# Side-chain changes in a nanobody against a putative Mycoplasma plasmid replication protein

Target, a putative plasmid replication protein from Mycoplasma: MSWQTSKQKEWCVISYPGESEHLDWKERLSKLPFIVKVATIIHDKDLDKNGNLKKLHRHSILCFEKDVDYTTAKTIIKQIFNIELIQPVYSIKKYYQYFTHSNQPNKFQYNSSKIEHLNGFNITEYR

Starting nanobody, numbered sequentially along the chain: QVQLVESGGGVVQPGRSLRLSCAASGSTVRIFLMGWYRQAPGKQRELVASIFTYFDTTNYADSVKGRFTISRDNSKNTMYLQMNSLKPEDTAVYYCYALRLDVSSSAVMSAIKYWGQGTQVTVSS

Folding the sequences together gives this model.
């Protein structure tokens, strides 16, 4: 996969609150010796292709202060969210729109007030 | 700029225990992962155990779970591997390793990997 050669500030992960996600993930984030800005939302009303309720999950965007290679990002993010699979984010604004499904009209529409912003994440800083 | 020195290897009978130590020196403040790899003759180096230094969370190879314990003494920059119930298949050279976060690059944060010289563990009757 080309993701393994990626070097960038912005990464995304899907985690599973109440299952594999660390209960103390916000505390873990705060213990890092550098700042990672986070935007995050829980999706608890998504439906699968059969119309059944999907497992509750969290979408998170993590923005490091400088570019990070894939292996380093994966190692750090695993310790925060307990997830091995991370992806580079090529469009922060597009992925942020997906948080509410505003660009997915056939899906449940989440209120933007459900988005949490940590460590000074500000969507207006992105194109 | 990080040196890793292993100690505690030796020859022991099956069922016995050994404790390996790895002392880190130099520019250790940004080490974010430490651990142990091992290499048996004719085989590739494999992960045994690791510890994430910011939270002290641990990871183990399936072959050693329940028998080996990794731990760390922050005040001494020293990591330990307690190896219990040793088996002949645990015979290998054990290497301490560390990942240090490289933040000095103007462009990219990455990991620098450091290896110790290894310590021999031999389990035989």
């Amino acid at each position: 996969m080309s993701w393994q050669t990626s070097k960038q500030k912005e990464w995304c992960v899907i985690s599973y609150p109440g299952e594999s996600e660390h209960l103390d993930w916000k505390e873990r984030l705060s213990k890092l010796p550098f700042i990672v800005k986070v935007a995050t939302i829980i999706h608890d009303k998504d439906l699968d292709k059969n119309g059944n309720l999907k497992k509750l999950h969290r979408h998170s965007i993590l923005c490091f202060e400088k570019d990070v290679d894939y292996t380093t990002a994966k190692t750090i993010i695993k310790q925060i969210f307990n997830i091995e699979l991370i992806q580079p984010v090529y469009s922060i604004k597009k992925y942020y729109q997906y948080f509410t499904h505003s660009n997915q009209p056939n899906k449940f529409q989440y209120n933007s007030s459900k988005i949490e912003h940590l460590n000074g994440f500000n969507i207006t800083e992105y194109r | 700029q990080v040196q890793l020195v292993e100690s505690g290897g030796g020859v022991v009978q099956p069922g016995r225990s050994l404790r390996l130590s790895c002392a880190a020196s130099g520019s250790t403040v940004r080490i974010f992962l430490m651990g142990w790899y091992r290499q048996a003759p004719g085989k590739q180096r494999e992960l045994v155990a690791s510890i994430f230094t910011y939270f002290d969370t641990t990871n183990y190879a399936d072959s050693v779970k329940g028998r080996f314990t990794i731990s760390r003494d922050n005040s001494k920059n020293t990591m330990y591997l307690q190896m219990n119930s040793l088996k002949p298949e645990d015979t290998a050279v054990y290497y301490c390793y560390a990942l240090r976060l490289d933040v000095s690059s103007s462009a990219v944060m990455s990991a620098i990997k450091y290896w110790g010289q290894g310590t021999q563990v031999t389990v035989s009757s």

All structures and effects on binding described here were computed, and none was measured.

(1) The first mutant combined p.Phe32Ile in CDR1 with p.Ser105Asn and p.Met109Ser in CDR3, and predicted affinity decreased sharply. Binder Phe32 had rested on target Thr75, while Ser105 had no stable partner. Met109 had lain against target Lys66 and Val68 and formed backbone hydrogen bonds with Asp67 and Asp69. The mutant could not be placed reliably on the target. Loss of nonpolar surface was a plausible cause, but no single change could be blamed.

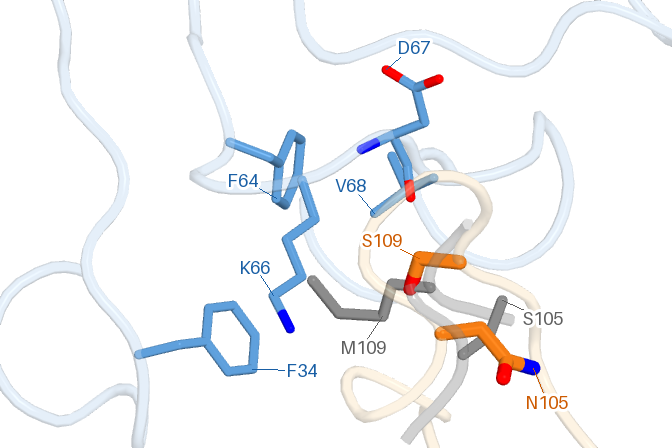
Changes p.Met109Ser and p.Ser105Asn with target Phe34, Phe64 and Lys66 to Val68, showing old side chains in gray, new ones in orange and target residues in blue. In every panel, a dashed line is a polar contact in that particular model; the text counts only contacts that most of the models share.

(2) Together, p.Phe52His and p.Phe55Trp in CDR2 and p.Val108Lys in CDR3 were predicted to be very harmful. Binder Phe52 had touched target Gln79, Phe55 had lain against Arg28, Lys31, Gln79 and Ile80, and Val108 had met Lys7, Asp67 and Val68. No dependable complex emerged, leaving added polarity, bulk and charge all possible causes.

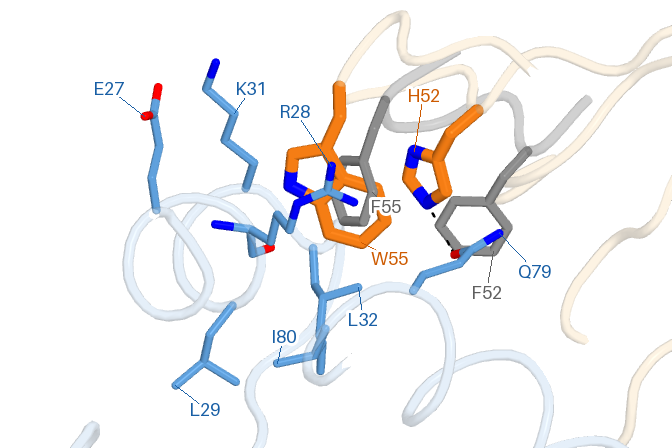
Changes p.Phe55Trp and p.Phe52His with target residues including Arg28, Lys31, Gln79 and Ile80.

(3) The CDR3 change p.Ala107Glu was predicted to be harmless, with no clear benefit. Alanine had only grazed target Asp67, whereas glutamate formed a backbone-to-backbone hydrogen bond with it, which requires no particular side chain. Elsewhere, binder Phe52 gained contact with target Thr75 and Ile76, and Ser110 with Asp69, while Val108 lost Val68. The starting design remained the running best.

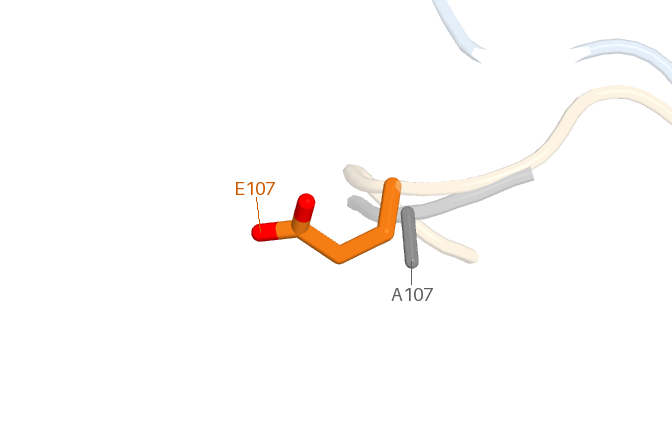
Change p.Ala107Glu, with no target residue near enough to be drawn.

(4) With p.Phe52His alone, predicted affinity decreased steeply. The binder's phenylalanine had met Gln79 on a target helix, and the histidine mutant had no credible binding mode. The polar imidazole may have been poorly accommodated near the largely nonpolar surface of target Thr75 and Ile76. This change was sufficient to account for the second mutant's result, without clearing its companions.

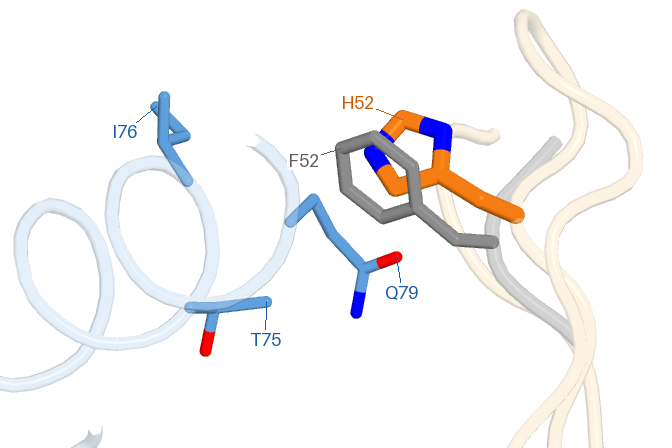
Change p.Phe52His with target Thr75, Ile76 and Gln79.

(5) The CDR2 change p.Phe55Asp was predicted to be severely harmful. The binder's ring had bridged helical target residues Arg28, Lys31, Gln79 and Ile80, and without it the complex could not be modelled with confidence. An acid might seem suited to arginine and lysine, but their side chains also offer long hydrocarbon stems, which the ring had probably covered.

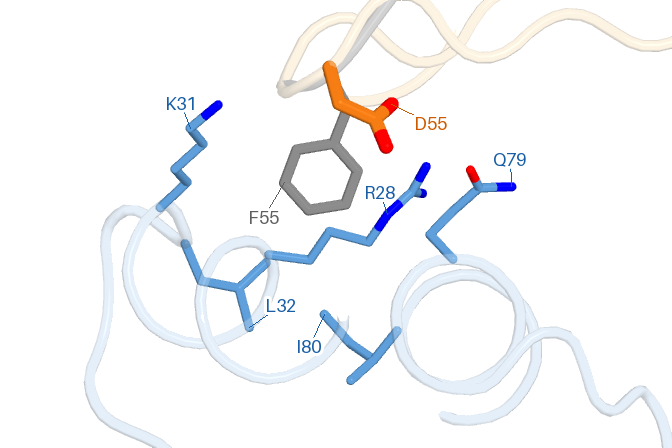
Change p.Phe55Asp, laid onto the earlier design's pose, with target Arg28, Lys31, Leu32, Gln79 and Ile80.

(6) At the same position, p.Phe55Asn caused a large decrease in predicted affinity. Again no trustworthy complex replaced the one in which the ring had spanned target Arg28, Lys31, Gln79 and Ile80. Asparagine resembles aspartate but is neutral, so the shared problem was more likely the loss of a broad nonpolar surface than charge.

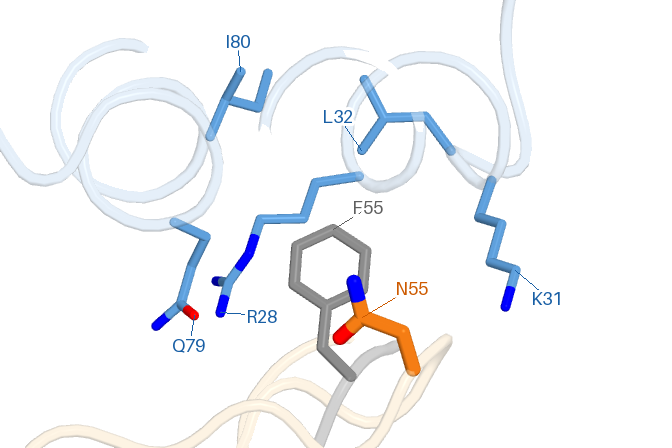
Change p.Phe55Asn with target Arg28, Lys31, Leu32, Gln79 and Ile80.

(7) The CDR3 change p.Val108Ser was predicted to be very helpful. Valine had pressed against target Lys7, Asp67 and Val68, while serine kept the Asp67 contact and formed a hydrogen bond with Lys7. A small hydroxyl side chain presumably suited these charged loop residues better than a branched hydrocarbon. Binder Leu33 also gained contact with target Thr75, and Phe52 with Thr75 and Ile76, suggesting a wider adjustment of the fit. This mutant became the running best.

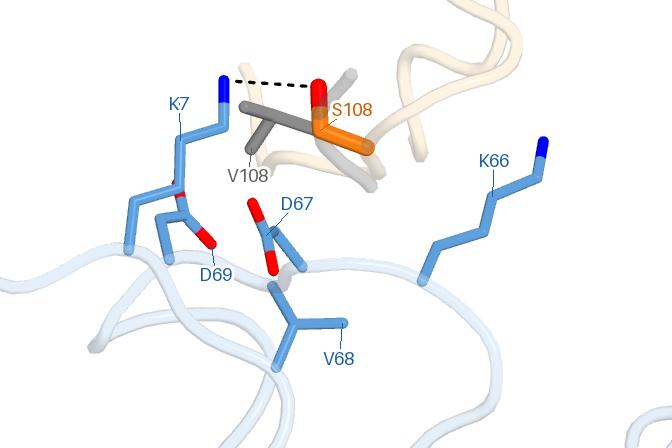
Change p.Val108Ser with target Lys7 and Lys66 to Asp69.

(8) When p.Leu99Arg, p.Leu101Ile and p.Ser108Leu were introduced together into CDR3, predicted affinity decreased markedly. Binder Leu99 had rested on target Thr71 and Thr75, Leu101 had brushed Thr72, and Ser108 had engaged Lys7 and Asp67. The mutant's placement was uncertain. Leucine at 108 removed the hydroxyl and arginine at 99 brought a long charged group to the threonines, but their effects were not separated from each other or from the change at 101.

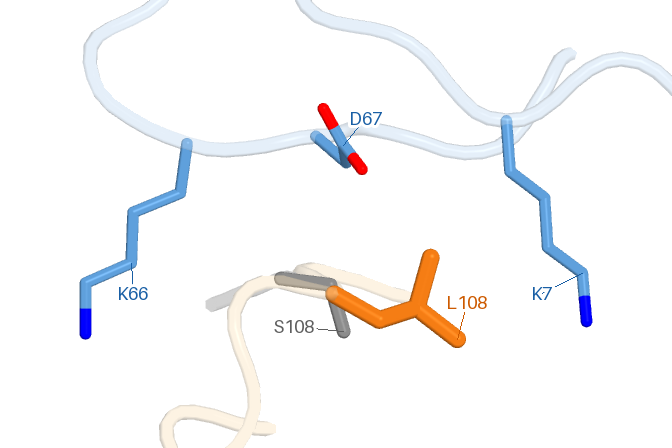
Change p.Ser108Leu with target Lys7, Lys66 and Asp67.

(9) The combination of p.Phe52Ala in CDR2 with p.Val103Ile and p.Ser110Glu in CDR3 increased predicted affinity. Binder Phe52 had contacted target Leu32, Thr75, Ile76 and Gln79. Alanine kept only Gln79, but binder Phe32 now reached Leu32 and Ile76, perhaps using the vacated space. A ring at 52 was therefore dispensable in this setting, which suggested that histidine had suffered from its polarity. Ile103 formed a backbone hydrogen bond with target Lys66, which valine had only skimmed in the running best. Ser110 had touched target Asp69, and Glu110 made a salt bridge with Lys7, although it lay near the like charge of Asp69. Binder Arg30 gained contact with target Pro33, while Phe55 lost Leu32, Leu99 lost Thr71, and Thr57 lost its hydrogen bond to Gln79. No change could be credited alone, and all three were carried forward in the new running best.

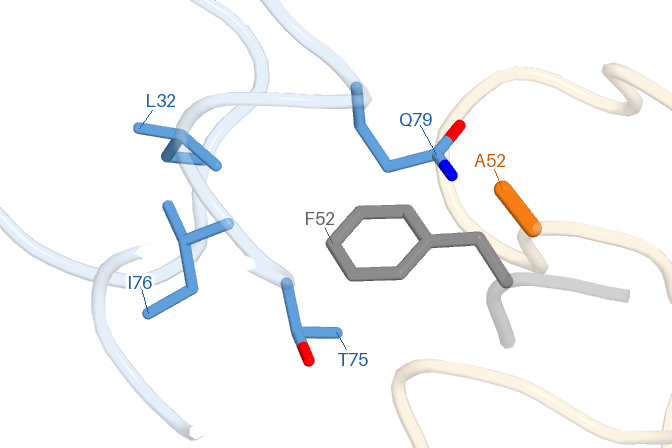
Change p.Phe52Ala with target Leu32, Thr75, Ile76 and Gln79.

(10) Predicted affinity was essentially unchanged by p.Ala107Val in CDR3. Both alanine and valine bonded backbone to backbone with target Asp67. As with glutamate, the main chain appeared to matter more than the side chain, and the change was not kept.

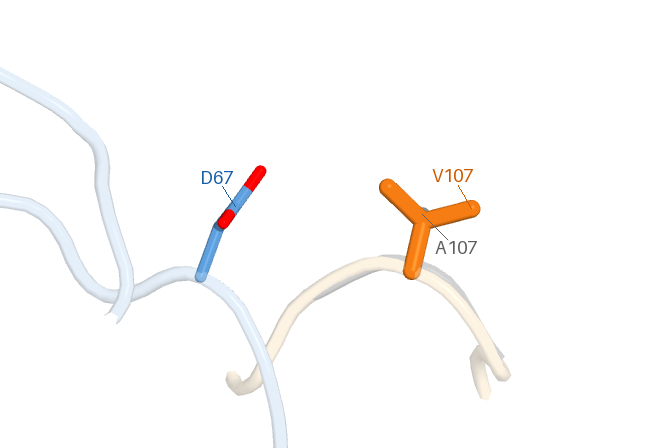
Change p.Ala107Val with target Asp67.

(11) The mutant carrying p.Arg30Leu and p.Leu33Pro in CDR1 and p.Ser108Arg in CDR3 showed a large decrease in predicted affinity. Binder Arg30 had lain against target Pro33, Leu33 against Thr75, and Ser108 against Asp67. No reliable arrangement was found for the mutant. Proline may have distorted the binder's backbone, or arginine may have been crowded and repelled near target Lys7 and Lys66, but neither change was tested alone.

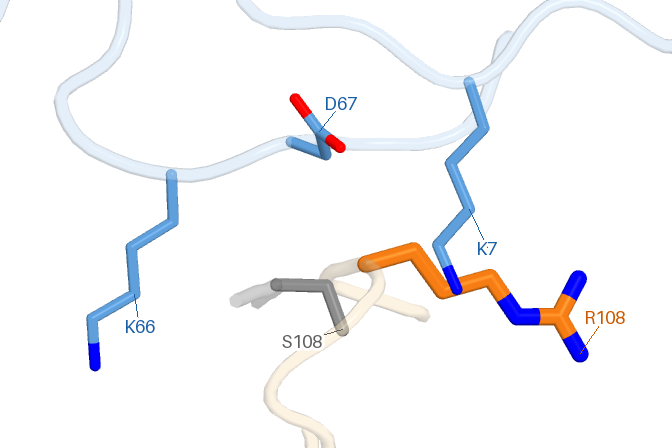
Change p.Ser108Arg, laid onto the earlier design's pose, with target Lys7, Lys66 and Asp67.

(12) In CDR1, p.Thr28Ile was predicted to be harmless. Neither residue made a lasting contact with the target, so the added nonpolar surface apparently had nothing to cover. The running best was unchanged.

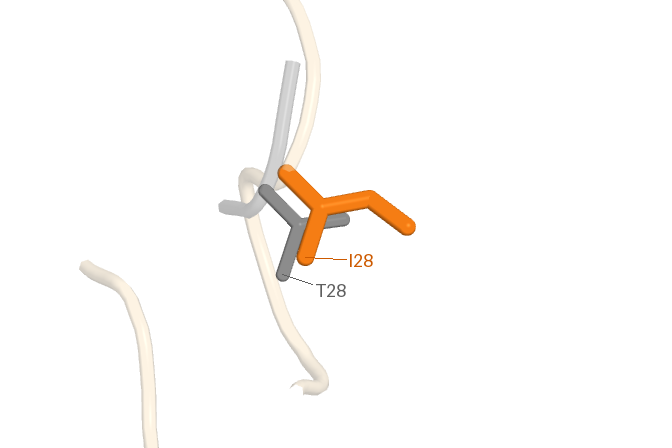
Change p.Thr28Ile, with no target residue close enough to be shown.

(13) On its own, p.Phe55Trp in CDR2 was predicted to be harmful. Tryptophan retained phenylalanine's contacts with target Arg28, Lys31 and Gln79, and added contact with Leu32 and a hydrogen bond to the Arg28 backbone. Binder Phe32, however, lost its contact with Leu32. The larger ring may have competed for that surface, although the contacts did not fully explain the decline. Phenylalanine was retained.

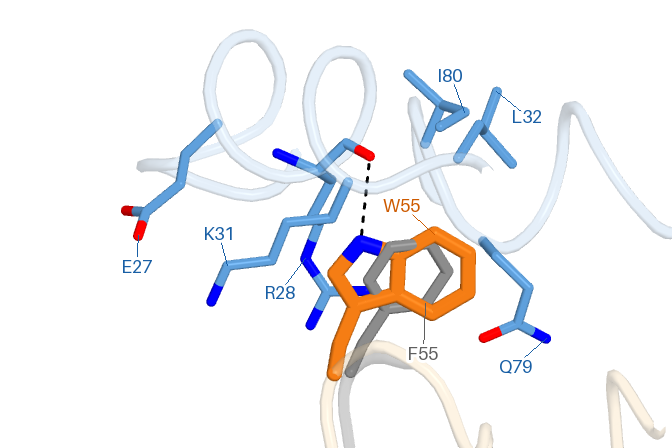
Change p.Phe55Trp with target Glu27, Arg28, Lys31, Leu32, Gln79 and Ile80.

(14) Combining p.Phe55Lys in CDR2 with p.Ser106Tyr and p.Ser108Asn in CDR3 greatly decreased predicted affinity. Binder Phe55 had covered target Arg28, Lys31 and Gln79, Ser106 had made slight contact with Lys66, and Ser108 had touched Asp67. The model gave no convincing complex. Replacing the ring with a positive charge beside two basic residues was a likely contributor, though the two enlarged CDR3 side chains could also have mattered.

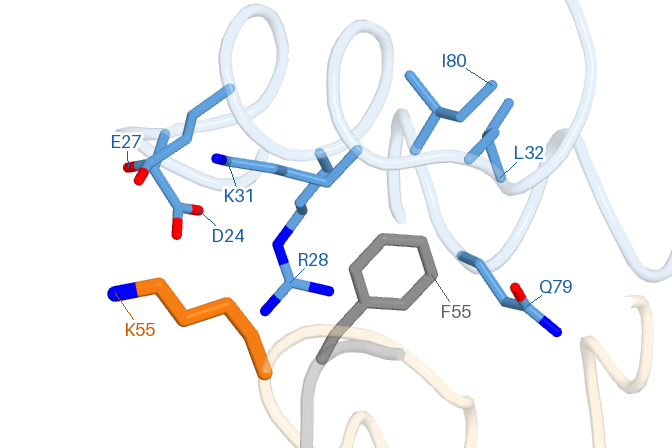
Change p.Phe55Lys with target residues including Arg28, Lys31, Gln79 and Ile80.

(15) The CDR3 changes p.Ser104Arg, p.Ala107Val and p.Met109Ile together left predicted affinity about level. Position 104 had no consistent target contact before or after, and 107 kept its backbone bond with target Asp67. Like methionine, Ile109 bonded to the Asp67 backbone and lay against target Phe34 and Val68, but it exchanged Phe64 for Lys66. Binder Ile103 also gained contact with Phe34. One nonpolar side chain seemed able to replace another at 109, and none of these changes was kept.

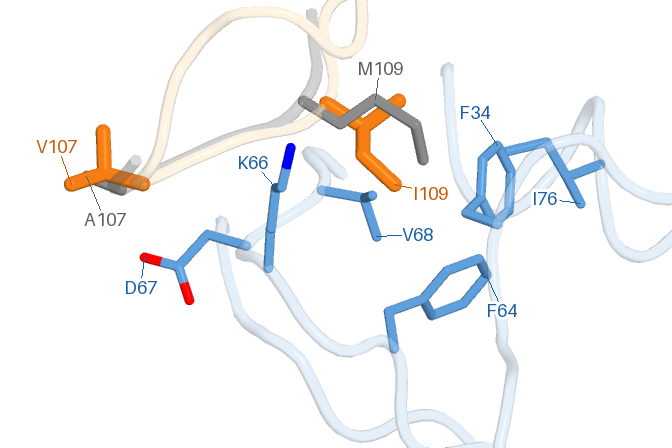
Changes p.Met109Ile and p.Ala107Val with target Phe34, Phe64, Lys66 to Val68 and Ile76.

The best design overall was the ninth mutant, carrying p.Phe52Ala, p.Val103Ile, p.Val108Ser and p.Ser110Glu. Its interface was modelled with confidence, and its predicted affinity was far above that of the starting design.

Final sequence: QVQLVESGGGVVQPGRSLRLSCAASGSTVRIFLMGWYRQAPGKQRELVASIATYFDTTNYADSVKGRFTISRDNSKNTMYLQMNSLKPEDTAVYYCYALRLDISSSASMEAIKYWGQGTQVTVSS

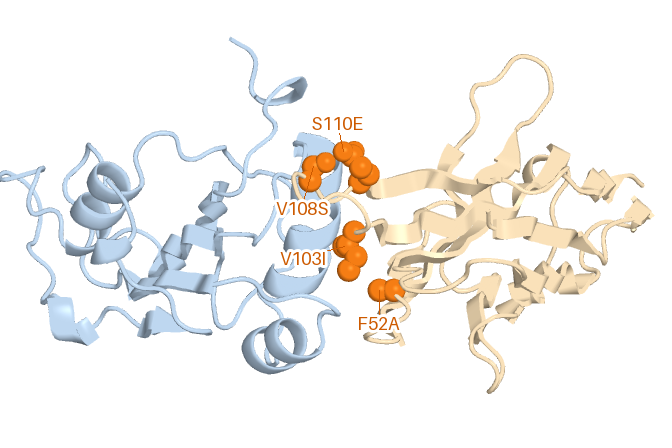
The whole final complex, with the target in pale blue, the binder in pale orange and side chains that differ from the start as orange spheres.

On the target's helices and the neighbouring Leu32 to Phe34 loop, the predictions favored nonpolar cover. Phenylalanine was the preferred residue tested at binder position 55, against target Arg28, Lys31 and Gln79. Binder Phe32 covered Leu32, Thr75, Ile76 and Gln79, supported by Leu33 on Thr75, Leu101 on Phe34 and Ile76, and Tyr54 on Pro33. Alanine sufficed at 52 when accompanied by Ile103 and Glu110.

Along the target's Lys66 to Asp69 loop, the predictions favored backbone hydrogen bonds from binder positions 103, 105, 107 and 109, with latitude in the side chain at 107. The preferred design had a small polar serine at 108, a nonpolar side chain at 109 against target Phe34 and Val68, and a glutamate at 110 paired with Lys7. The predictions argued against histidine at 52 and against small polar residues or tryptophan at 55. Residues larger than serine at 108 also fared worse, although only valine was compared in isolation.